# Substitutions in a nanobody designed against austinoid biosynthesis cluster protein S

Target, from Aspergillus (possibly one domain of the protein): MSIRERLLATVSRYIAAYNEFDPSAMKTVRTVSCLTHGIAPTCKFTQSVEEHTKHMMLSRGVFRSVNASIVDDGTTVVDEGSRKVVVKVKLRCETIVGPYENEAMFIMAMDEEGTLVDGIFQFLDTACFRQFQGRLEEAHVSRD

Starting nanobody (VHH): EVQLVESGGGLVQAGGSLRLSCVASGIDLRGNENAWYRQPPGNERDWVATIWFFVKLYADSVKGRFTVSRDNAKNTLYLQMNSLEPEDTATYYCWDENNKIWGQGTLVTVSS

Modelled complex:
Amino acid sequence: MSIRERLLATVSRYIAAYNEFDPSAMKTVRTVSCLTHGIAPTCKFTQSVEEHTKHMMLSRGVFRSVNASIVDDGTTVVDEGSRKVVVKVKLRCETIVGPYENEAMFIMAMDEEGTLVDGIFQFLDTACFRQFQGRLEEAHVSRD
Amino acid sequence: EVQLVESGGGLVQAGGSLRLSCVASGIDLRGNENAWYRQPPGNERDWVATIWFFVKLYADSVKGRFTVSRDNAKNTLYLQMNSLEPEDTATYYCWDENNKIWGQGTLVTVSS
Repeated sequence: MSIRERLLATVSRYIAAYNEFDPSAMKTVRTVSCLTHGIAPTCKFTQSVEEHTKHMMLSRGVFRSVNASIVDDGTTVVDEGSRKVVVKVKLRCETIVGPYENEAMFIMAMDEEGTLVDGIFQFLDTACFRQFQGRLEEAHVSRD
Repeated sequence: EVQLVESGGGLVQAGGSLRLSCVASGIDLRGNENAWYRQPPGNERDWVATIWFFVKLYADSVKGRFTVSRDNAKNTLYLQMNSLEPEDTATYYCWDENNKIWGQGTLVTVSS
């Protein structure tokens, strides 16, 4: 298996685990030192594996299901030298306030063997996310 | 300048109630994961409660007695503490996970 094929296989495993929406599955596809970064200027964060796990547990109170898929539009980049893959991901989620969709660019860095994700940077559509935040806030106010 | 400032601590008798506040400036708490921690005298800082939107999680030791809430219009995180016990004595800190920022702390003392 070429380095390129190995890196793309690791991305596919990460997306599959992402869609299981389960902290145990996500731990199997990342190194223990993996950091997850939100890099959109109005939605920045950095999370260790443990911090990401806590966030996933909280988010299960809002998200019922998650479906991430790679967008096949010619924008995928594989850099074998740095072991990085850039993919565009379409997110389709069922939530307690109805459907939520977004798109994001994922920059994924792999470990030395190219079999585990060692770092991930996410840039999503913050306008979509802020609209979704508003729907959650409105639902909370209506219940009170 | 980014700050989280706690208030509302003080001395209270066992069985009593207190409400802690944490006012944020320089950051917007809306949509963030916020938490309360406490540090009992001579001990490590322990997690108490977390809020993200209206989703709330609590440490087993405070479930049913403490309530975390947030007022986005006032950019303020709250902790309502009821049925206080002497072991709740601690310095209470608010935390913003997204920006990795601690407050300065507010002391709660529960007398028997």

The site is mostly helical. One part runs from target Glu51 to Val62 and includes His55 and Leu58, while another runs from Phe129 to His140. A strand (Phe45 to Gln47) and loop residues Lys44, Phe63 and Ile96 complete it. The nanobody approaches with all three binding loops, CDR1 to CDR3. Numbering is sequential along each chain and follows no antibody scheme.

All structures and outcomes here are predictions from a model, and none has been checked by experiment. Each step makes substitutions in the incumbent, the best binder design so far, and is compared with it.

## Step 1: F54V

Problem: What happens when F54V replaces an aromatic ring in CDR2 with a small branched side chain?

Solution: The substitution is favored by the calculation and enters the incumbent. Phe54 lies against target Ile96 and His140, whereas Val54 keeps only His140. Elsewhere, binder Phe53 reaches target Phe129, and binder Asn72 gains a hydrogen bond to target Glu137. The smaller residue may let its neighbors settle more comfortably.

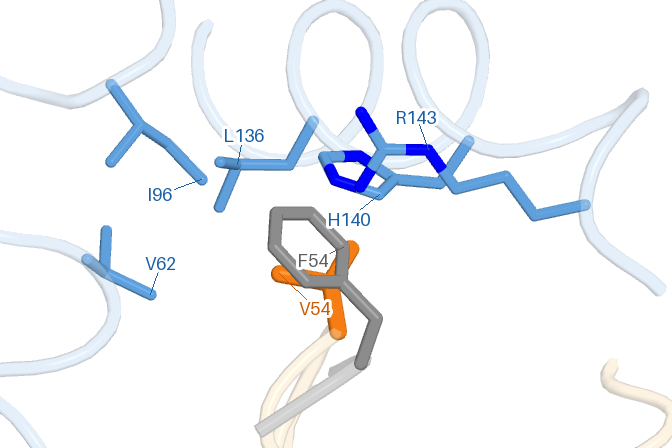
F54V, with the old side chain gray, the new one orange, and target residues including Ile96 and His140 blue. The close-ups each come from a single predicted structure, whose polar contacts are dashed; only those that persist from model to model count as bonds in the text.

## Step 2: T50S and W52H

Problem: How does CDR2 respond to two smaller side chains, T50S and W52H?

Solution: The calculation strongly disfavors the pair. In the incumbent, Thr50 touches target Leu58, and Trp52 spans target His55, Leu58, Ser59, Val62 and Phe63. The variant cannot be placed reliably on the target. Losing the broad indole ring is a plausible cause, although this step does not separate the substitutions.

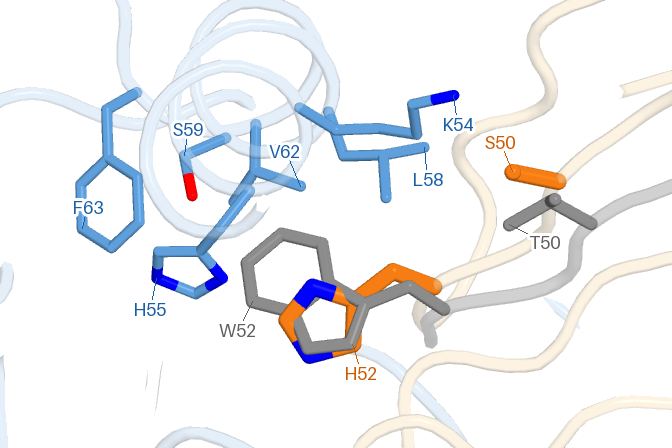
T50S and W52H near target His55, Leu58, Val62 and Phe63.

## Step 3: W52N

Problem: What follows from W52N, which puts a small amide in CDR2?

Solution: It is heavily disfavored. The model finds no dependable binding arrangement, so Asn52 has no contacts to interpret. Here the loss belongs to position 52 alone, suggesting that a short polar group cannot replace tryptophan's coverage around target Leu58 and Val62.

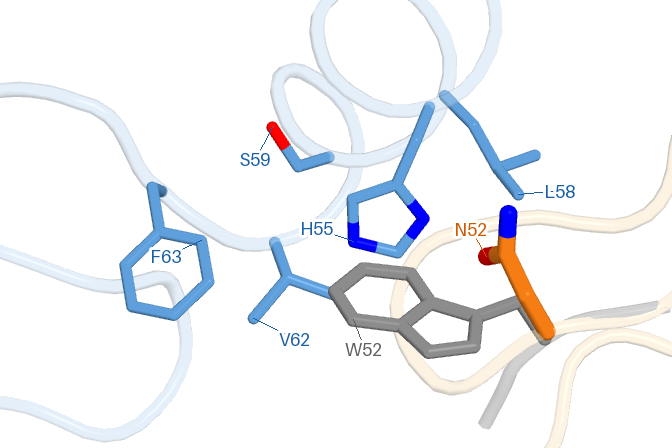
W52N, overlaid on the earlier design's pose, with target His55, Leu58 and Val62.

## Step 4: R30Y

Problem: R30Y exchanges a positive charge in CDR1 for a phenol ring. How does it fare?

Solution: The calculation is about indifferent, and Arg30 stays. Its salt bridge to target Glu137 gives way to tyrosine packing against target Arg130, Gln133 and Glu137, plus a hydrogen bond to the Gly134 backbone. The two sets of interactions appear roughly equivalent.

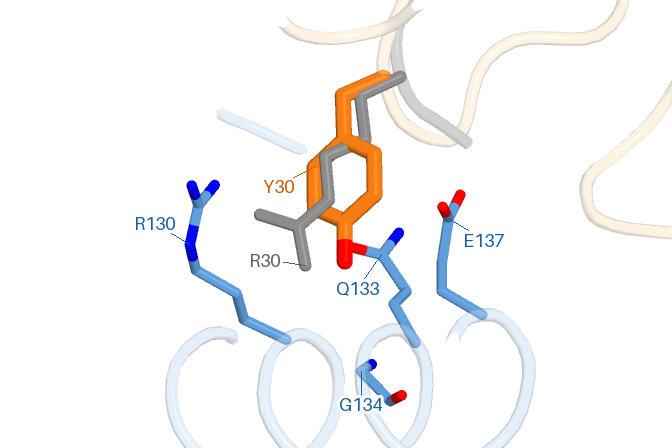
R30Y among target Arg130, Gln133, Gly134 and Glu137.

## Step 5: F53V and V54F

Problem: What if F53V and V54F move the ring one place along CDR2?

Solution: The swap is disfavored. Phe53 contacts target Phe129, Gln133 and Leu136, but Val53 reaches only Leu136. Phe54 adds target Ile96 and Leu136 to the His140 contact. Both the thinner packing at 53 and the reversal of step 1 could contribute.

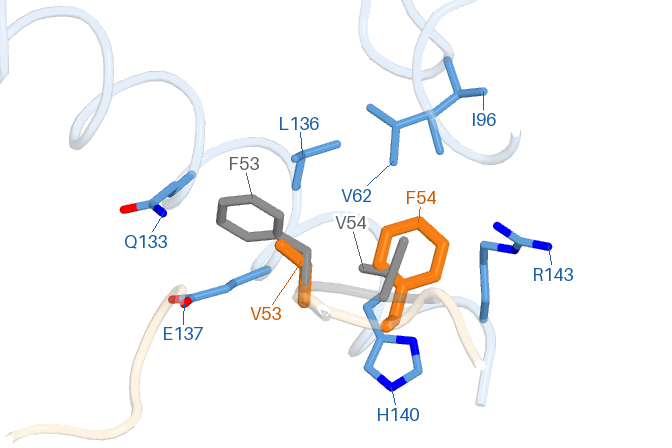
F53V and V54F beside target Ile96, Gln133, Leu136 and His140.

## Step 6: V55A and K100R

Problem: V55A trims CDR2, while K100R changes a basic group in CDR3. What is the result?

Solution: The calculation favors the pair, and both are carried forward. Ala55 keeps valine's contacts with target Leu58 and Gly61. Arg100, like lysine, forms a salt bridge with target Glu51 and a hydrogen bond to the Thr46 backbone.

The changes lie elsewhere. Binder Trp47 and Leu57 now meet target Lys54 and Met57 respectively, and binder Glu97 hydrogen-bonds to target Gln47, while binder Asn72 loses its bond. A subtle reseating may explain the gain, but neither substitution can be credited alone.

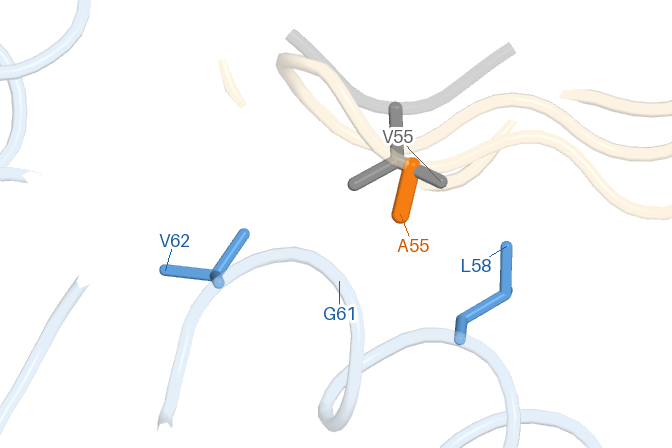
V55A next to target Leu58, Gly61 and Val62.

## Step 7: K56L and N98L

Problem: How do two leucines, K56L in CDR2 and N98L in CDR3, affect the design?

Solution: They are strongly disfavored. Binder residue 56 only grazes target Leu58 in either form. Asn98 hydrogen-bonds to the backbone of target Lys44, which a leucine side chain cannot do, and Leu98 finds no lasting partner. The binder shifts, and its Glu97 loses target Gln47 and Glu51. The contacts point toward N98L, though it is not isolated.

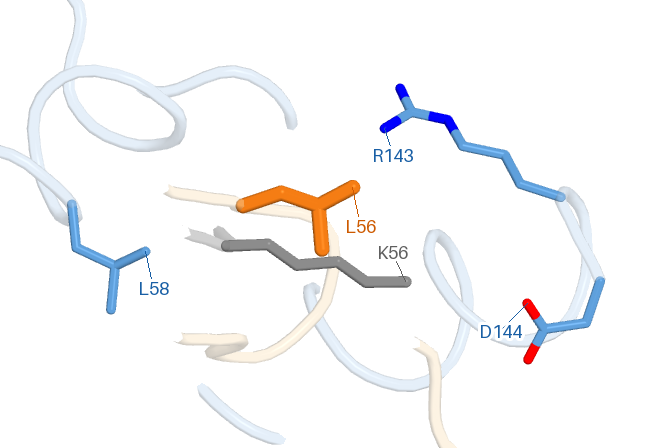
K56L with target Leu58, Arg143 and Asp144.

## Step 8: E33Y

Problem: What does E33Y, from acid to aromatic in CDR1, do?

Solution: The calculation disfavors it by a wide margin. Glu33 hydrogen-bonds to target His55 and touches Leu58. Tyr33 rests against both without the bond, and binder Trp52 loses its contact with target His55. Added bulk seems a poor substitute for a carboxylate suited to the histidine.

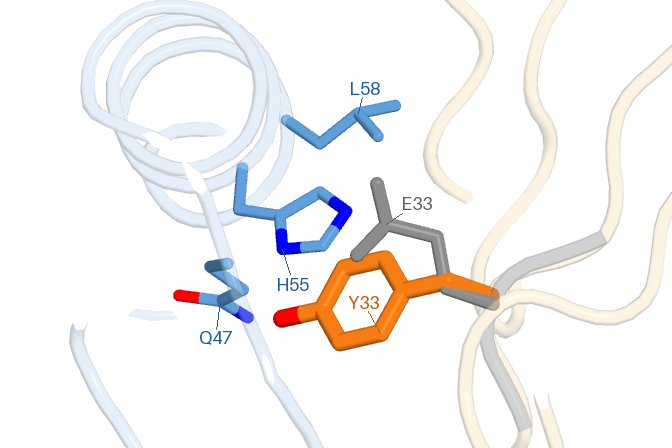
E33Y facing target Gln47, His55 and Leu58.

## Step 9: R100W

Problem: How does R100W, which places an indole in CDR3, compare?

Solution: It is sharply disfavored. Trp100 leans on target Thr46, but loses arginine's hydrogen bond to that backbone and its salt bridge with target Glu51. A new contact between binder Leu57 and target Lys54 apparently cannot repay those polar interactions.

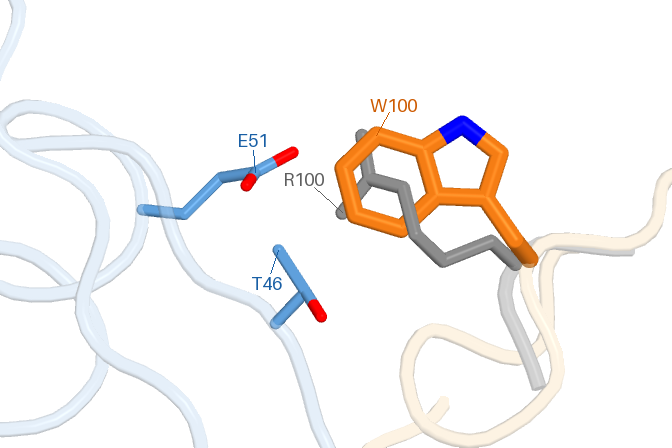
R100W beside target Thr46 and Glu51.

## Step 10: R100Y

Problem: What about R100Y, whose ring carries a hydroxyl?

Solution: This too is strongly disfavored by the calculation. Tyr100 preserves the hydrogen bond to the target Thr46 backbone, and binder Phe53 and Leu57 gain contacts with target Glu137 and Lys54 respectively. Both aromatic variants lack the salt bridge to target Glu51, which suggests that the positive charge is what matters.

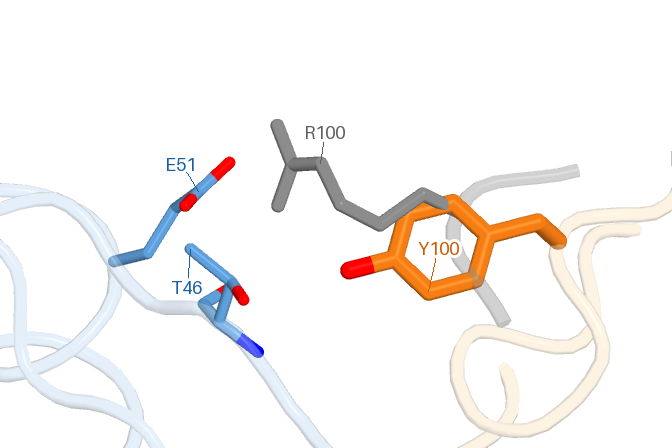
R100Y beside target Thr46 and Glu51.

## Step 11: W52L and L57Y

Problem: W52L removes one aromatic side chain from CDR2, and L57Y adds another. What is the net effect?

Solution: The combination is disfavored. Leu52 retains target His55, Leu58 and Ser59 but misses Val62 and Phe63. Tyr57 gives up target Met57 and hydrogen-bonds to the Leu58 backbone. The binder moves, with its Glu33 trading the bond to target His55 for a salt bridge to target Lys54. Reduced coverage at 52 would fit steps 2 and 3, but Tyr57 may share responsibility.

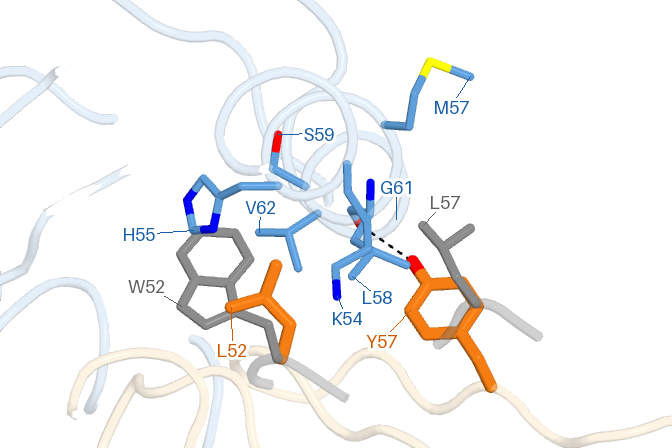
W52L and L57Y along target Lys54, His55, Met57, Leu58 and Val62.

## Step 12: V54W

Problem: What happens when V54W greatly enlarges this CDR2 side chain?

Solution: The calculation heavily disfavors it. In this incumbent Val54 only brushes the target, whereas Trp54 contacts target Ile96, Leu136, Ala139, His140 and Arg143. These added contacts do not explain the loss. Since valine also outperforms phenylalanine, bulky rings here may hinder the fit of the loop.

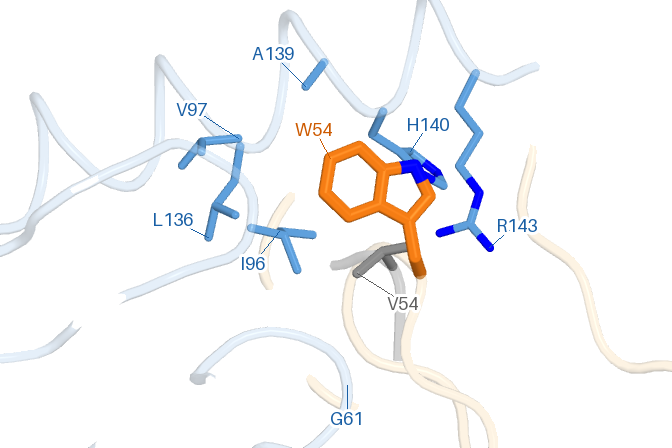
V54W amid target Ile96, Leu136, Ala139, His140 and Arg143.

## Step 13: A55I and E97T

Problem: A55I adds bulk to CDR2, and E97T removes a charge from CDR3. How does the pair fare?

Solution: It is disfavored by a large margin. Ile55 adds target Val62 to Leu58 and Gly61. Thr97 removes a like-charge pairing with target Glu51, but also loses the packing there and the hydrogen bond to target Gln47. Despite new contacts elsewhere, binder Trp52 and Leu57 part from target Phe63 and Met57 respectively. Either crowding at 55 or shorter reach at 97 could be responsible.

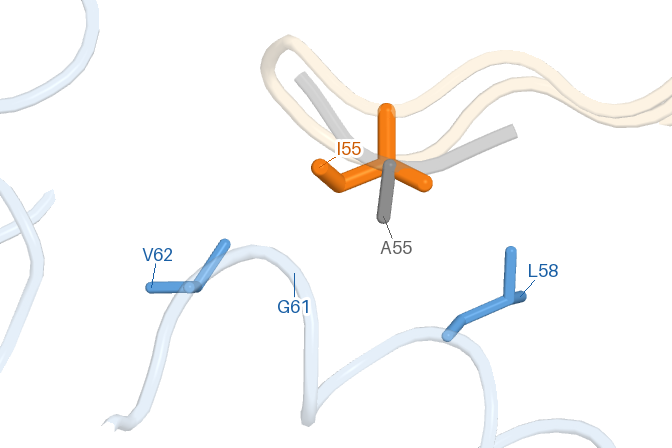
A55I next to target Leu58, Gly61 and Val62.

## Step 14: F53L

Problem: What does F53L, from aromatic to aliphatic in CDR2, do?

Solution: It is strongly favored by the calculation and joins the incumbent. Phe53 touches target Gln133 and Leu136, and Leu53 keeps both while adding Val62 and Phe129. Binder Trp52 exchanges target Val62 for Phe129, while binder Arg30 and Val54 gain target Gln133 and Leu136 respectively. Leucine probably fits between the two helical parts of the site better than a flat ring does.

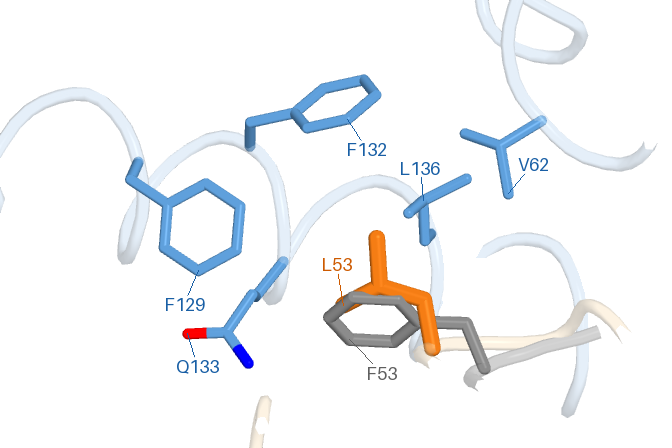
F53L among target Val62, Phe129, Phe132, Gln133 and Leu136.

## Step 15: L57D

Problem: How does L57D, which makes a hydrophobic CDR2 residue acidic, compare?

Solution: It comes out about level, so Leu57 remains. Leucine lies against target Met57 and Leu58, while aspartate merely skims Leu58. Binder Trp47 also loses target Lys54, and binder Glu97 loses its bond to target Gln47. These contacts may be dispensable, or offset by something the contacts do not reveal.

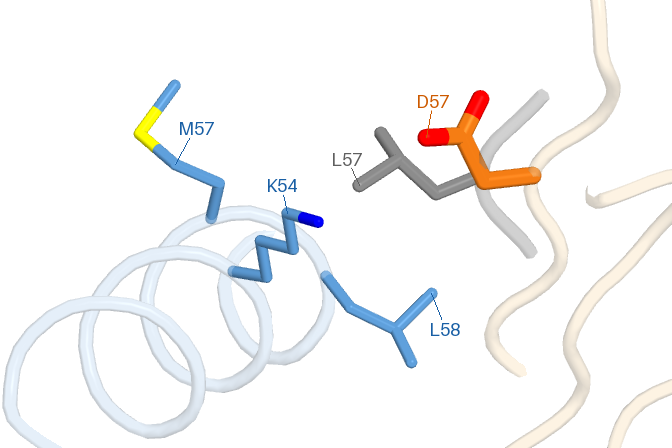
L57D near target Lys54, Met57 and Leu58.

## Step 16: E33Y and E97Q

Problem: What follows when E33Y and E97Q remove acids from CDR1 and CDR3?

Solution: The calculation strongly disfavors the pair. Tyr33 and Gln97 preserve local packing but lose the hydrogen bonds to target His55 and Gln47 respectively. Binder Trp52 also loses target Phe129, and binder Ala55 loses target Gly61. Any relief of repulsion near target Glu51 appears insufficient.

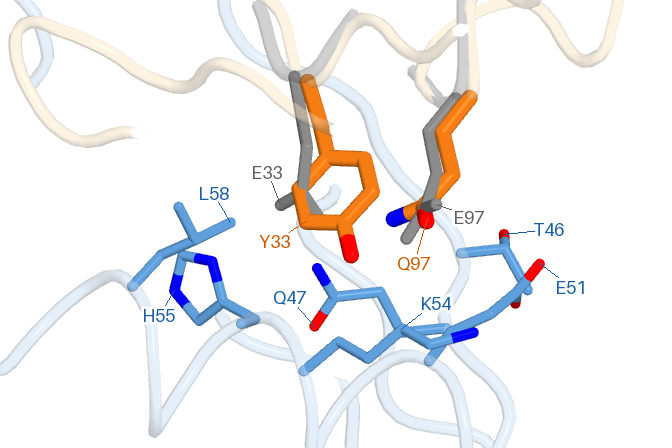
E33Y and E97Q with target Gln47, Glu51, His55 and Leu58.

## Step 17: E33Y

Problem: How does E33Y fare alone, now that the incumbent carries Leu53?

Solution: It is disfavored, though less severely than in step 8. Tyr33 again contacts target His55 and Leu58 without glutamate's hydrogen bond. The larger loss in step 16 suggests that E97Q has its own cost, at least alongside Tyr33.

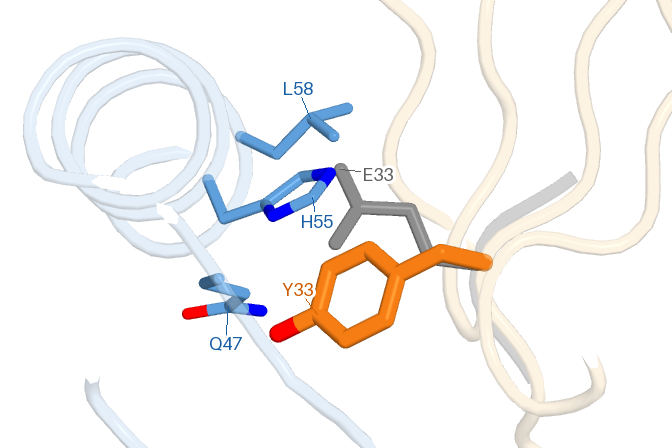
E33Y near target Gln47, His55 and Leu58.

## Step 18: R30S and E33Y

Problem: What if R30S accompanies E33Y in CDR1?

Solution: Together they are strongly disfavored. Ser30 hydrogen-bonds to target Gln133, but the salt bridge to target Glu137 and a backbone hydrogen bond with target Arg130 disappear. Target His55 loses both its bond to binder residue 33 and its contact with binder Trp52. Comparison with step 17 implies an added cost from serine, perhaps because it lacks the reach of arginine or tyrosine.

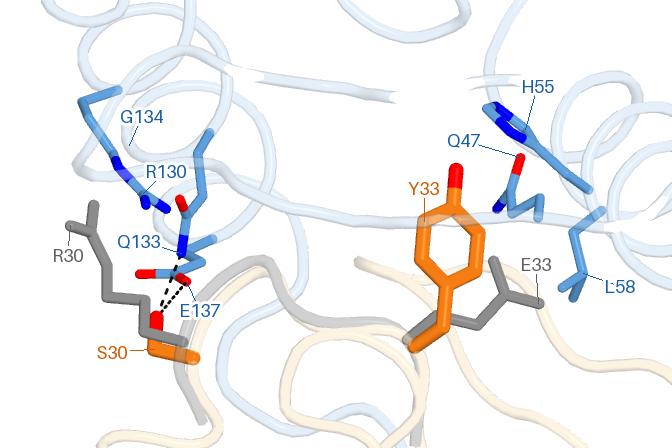
R30S and E33Y with target His55, Leu58, Arg130, Gln133 and Glu137.

## The resulting design and the target's preferences

The best design is the incumbent from step 14, carrying F53L, F54V, V55A and K100R. The calculation strongly favors it over the start and predicts its interface with confidence.

Final nanobody: EVQLVESGGGLVQAGGSLRLSCVASGIDLRGNENAWYRQPPGNERDWVATIWLVAKLYADSVKGRFTVSRDNAKNTLYLQMNSLEPEDTATYYCWDENNRIWGQGTLVTVSS

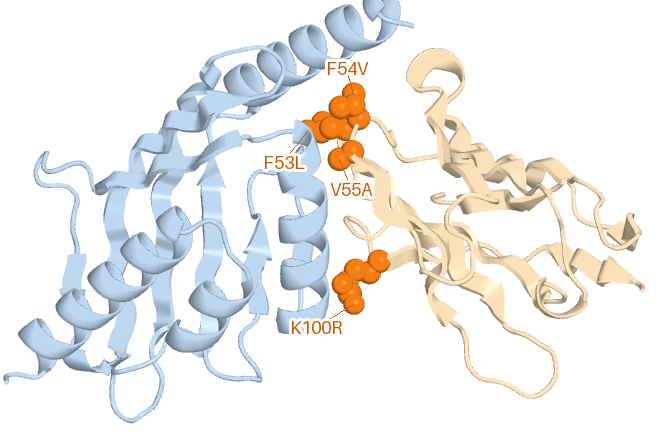
The whole final complex, with the target pale blue, the binder pale orange, and side chains that differ from the start as orange spheres.

The predictions favor a hydrophobic CDR2 with carefully sized side chains. Binder Trp52 supplies a broad ring against target His55, Ser59, Phe63 and Phe129, and binder Leu53 links target Val62 with Phe129 and Leu136. Valine suits position 54. Alanine suits 55, although its support comes only from paired substitutions.

Around this core, the predictions favor polar partners: Glu33 for target His55, and a positive residue at 100 for target Glu51. Binder Glu97 and Asn98 seem worth keeping, on less direct evidence. Position 30 accepts arginine or tyrosine, and 57 accepts leucine or aspartate.

They argue against shrinking binder Trp52 and against the aromatic residues tried at 33, 54 and 100, even where a ring adds contacts.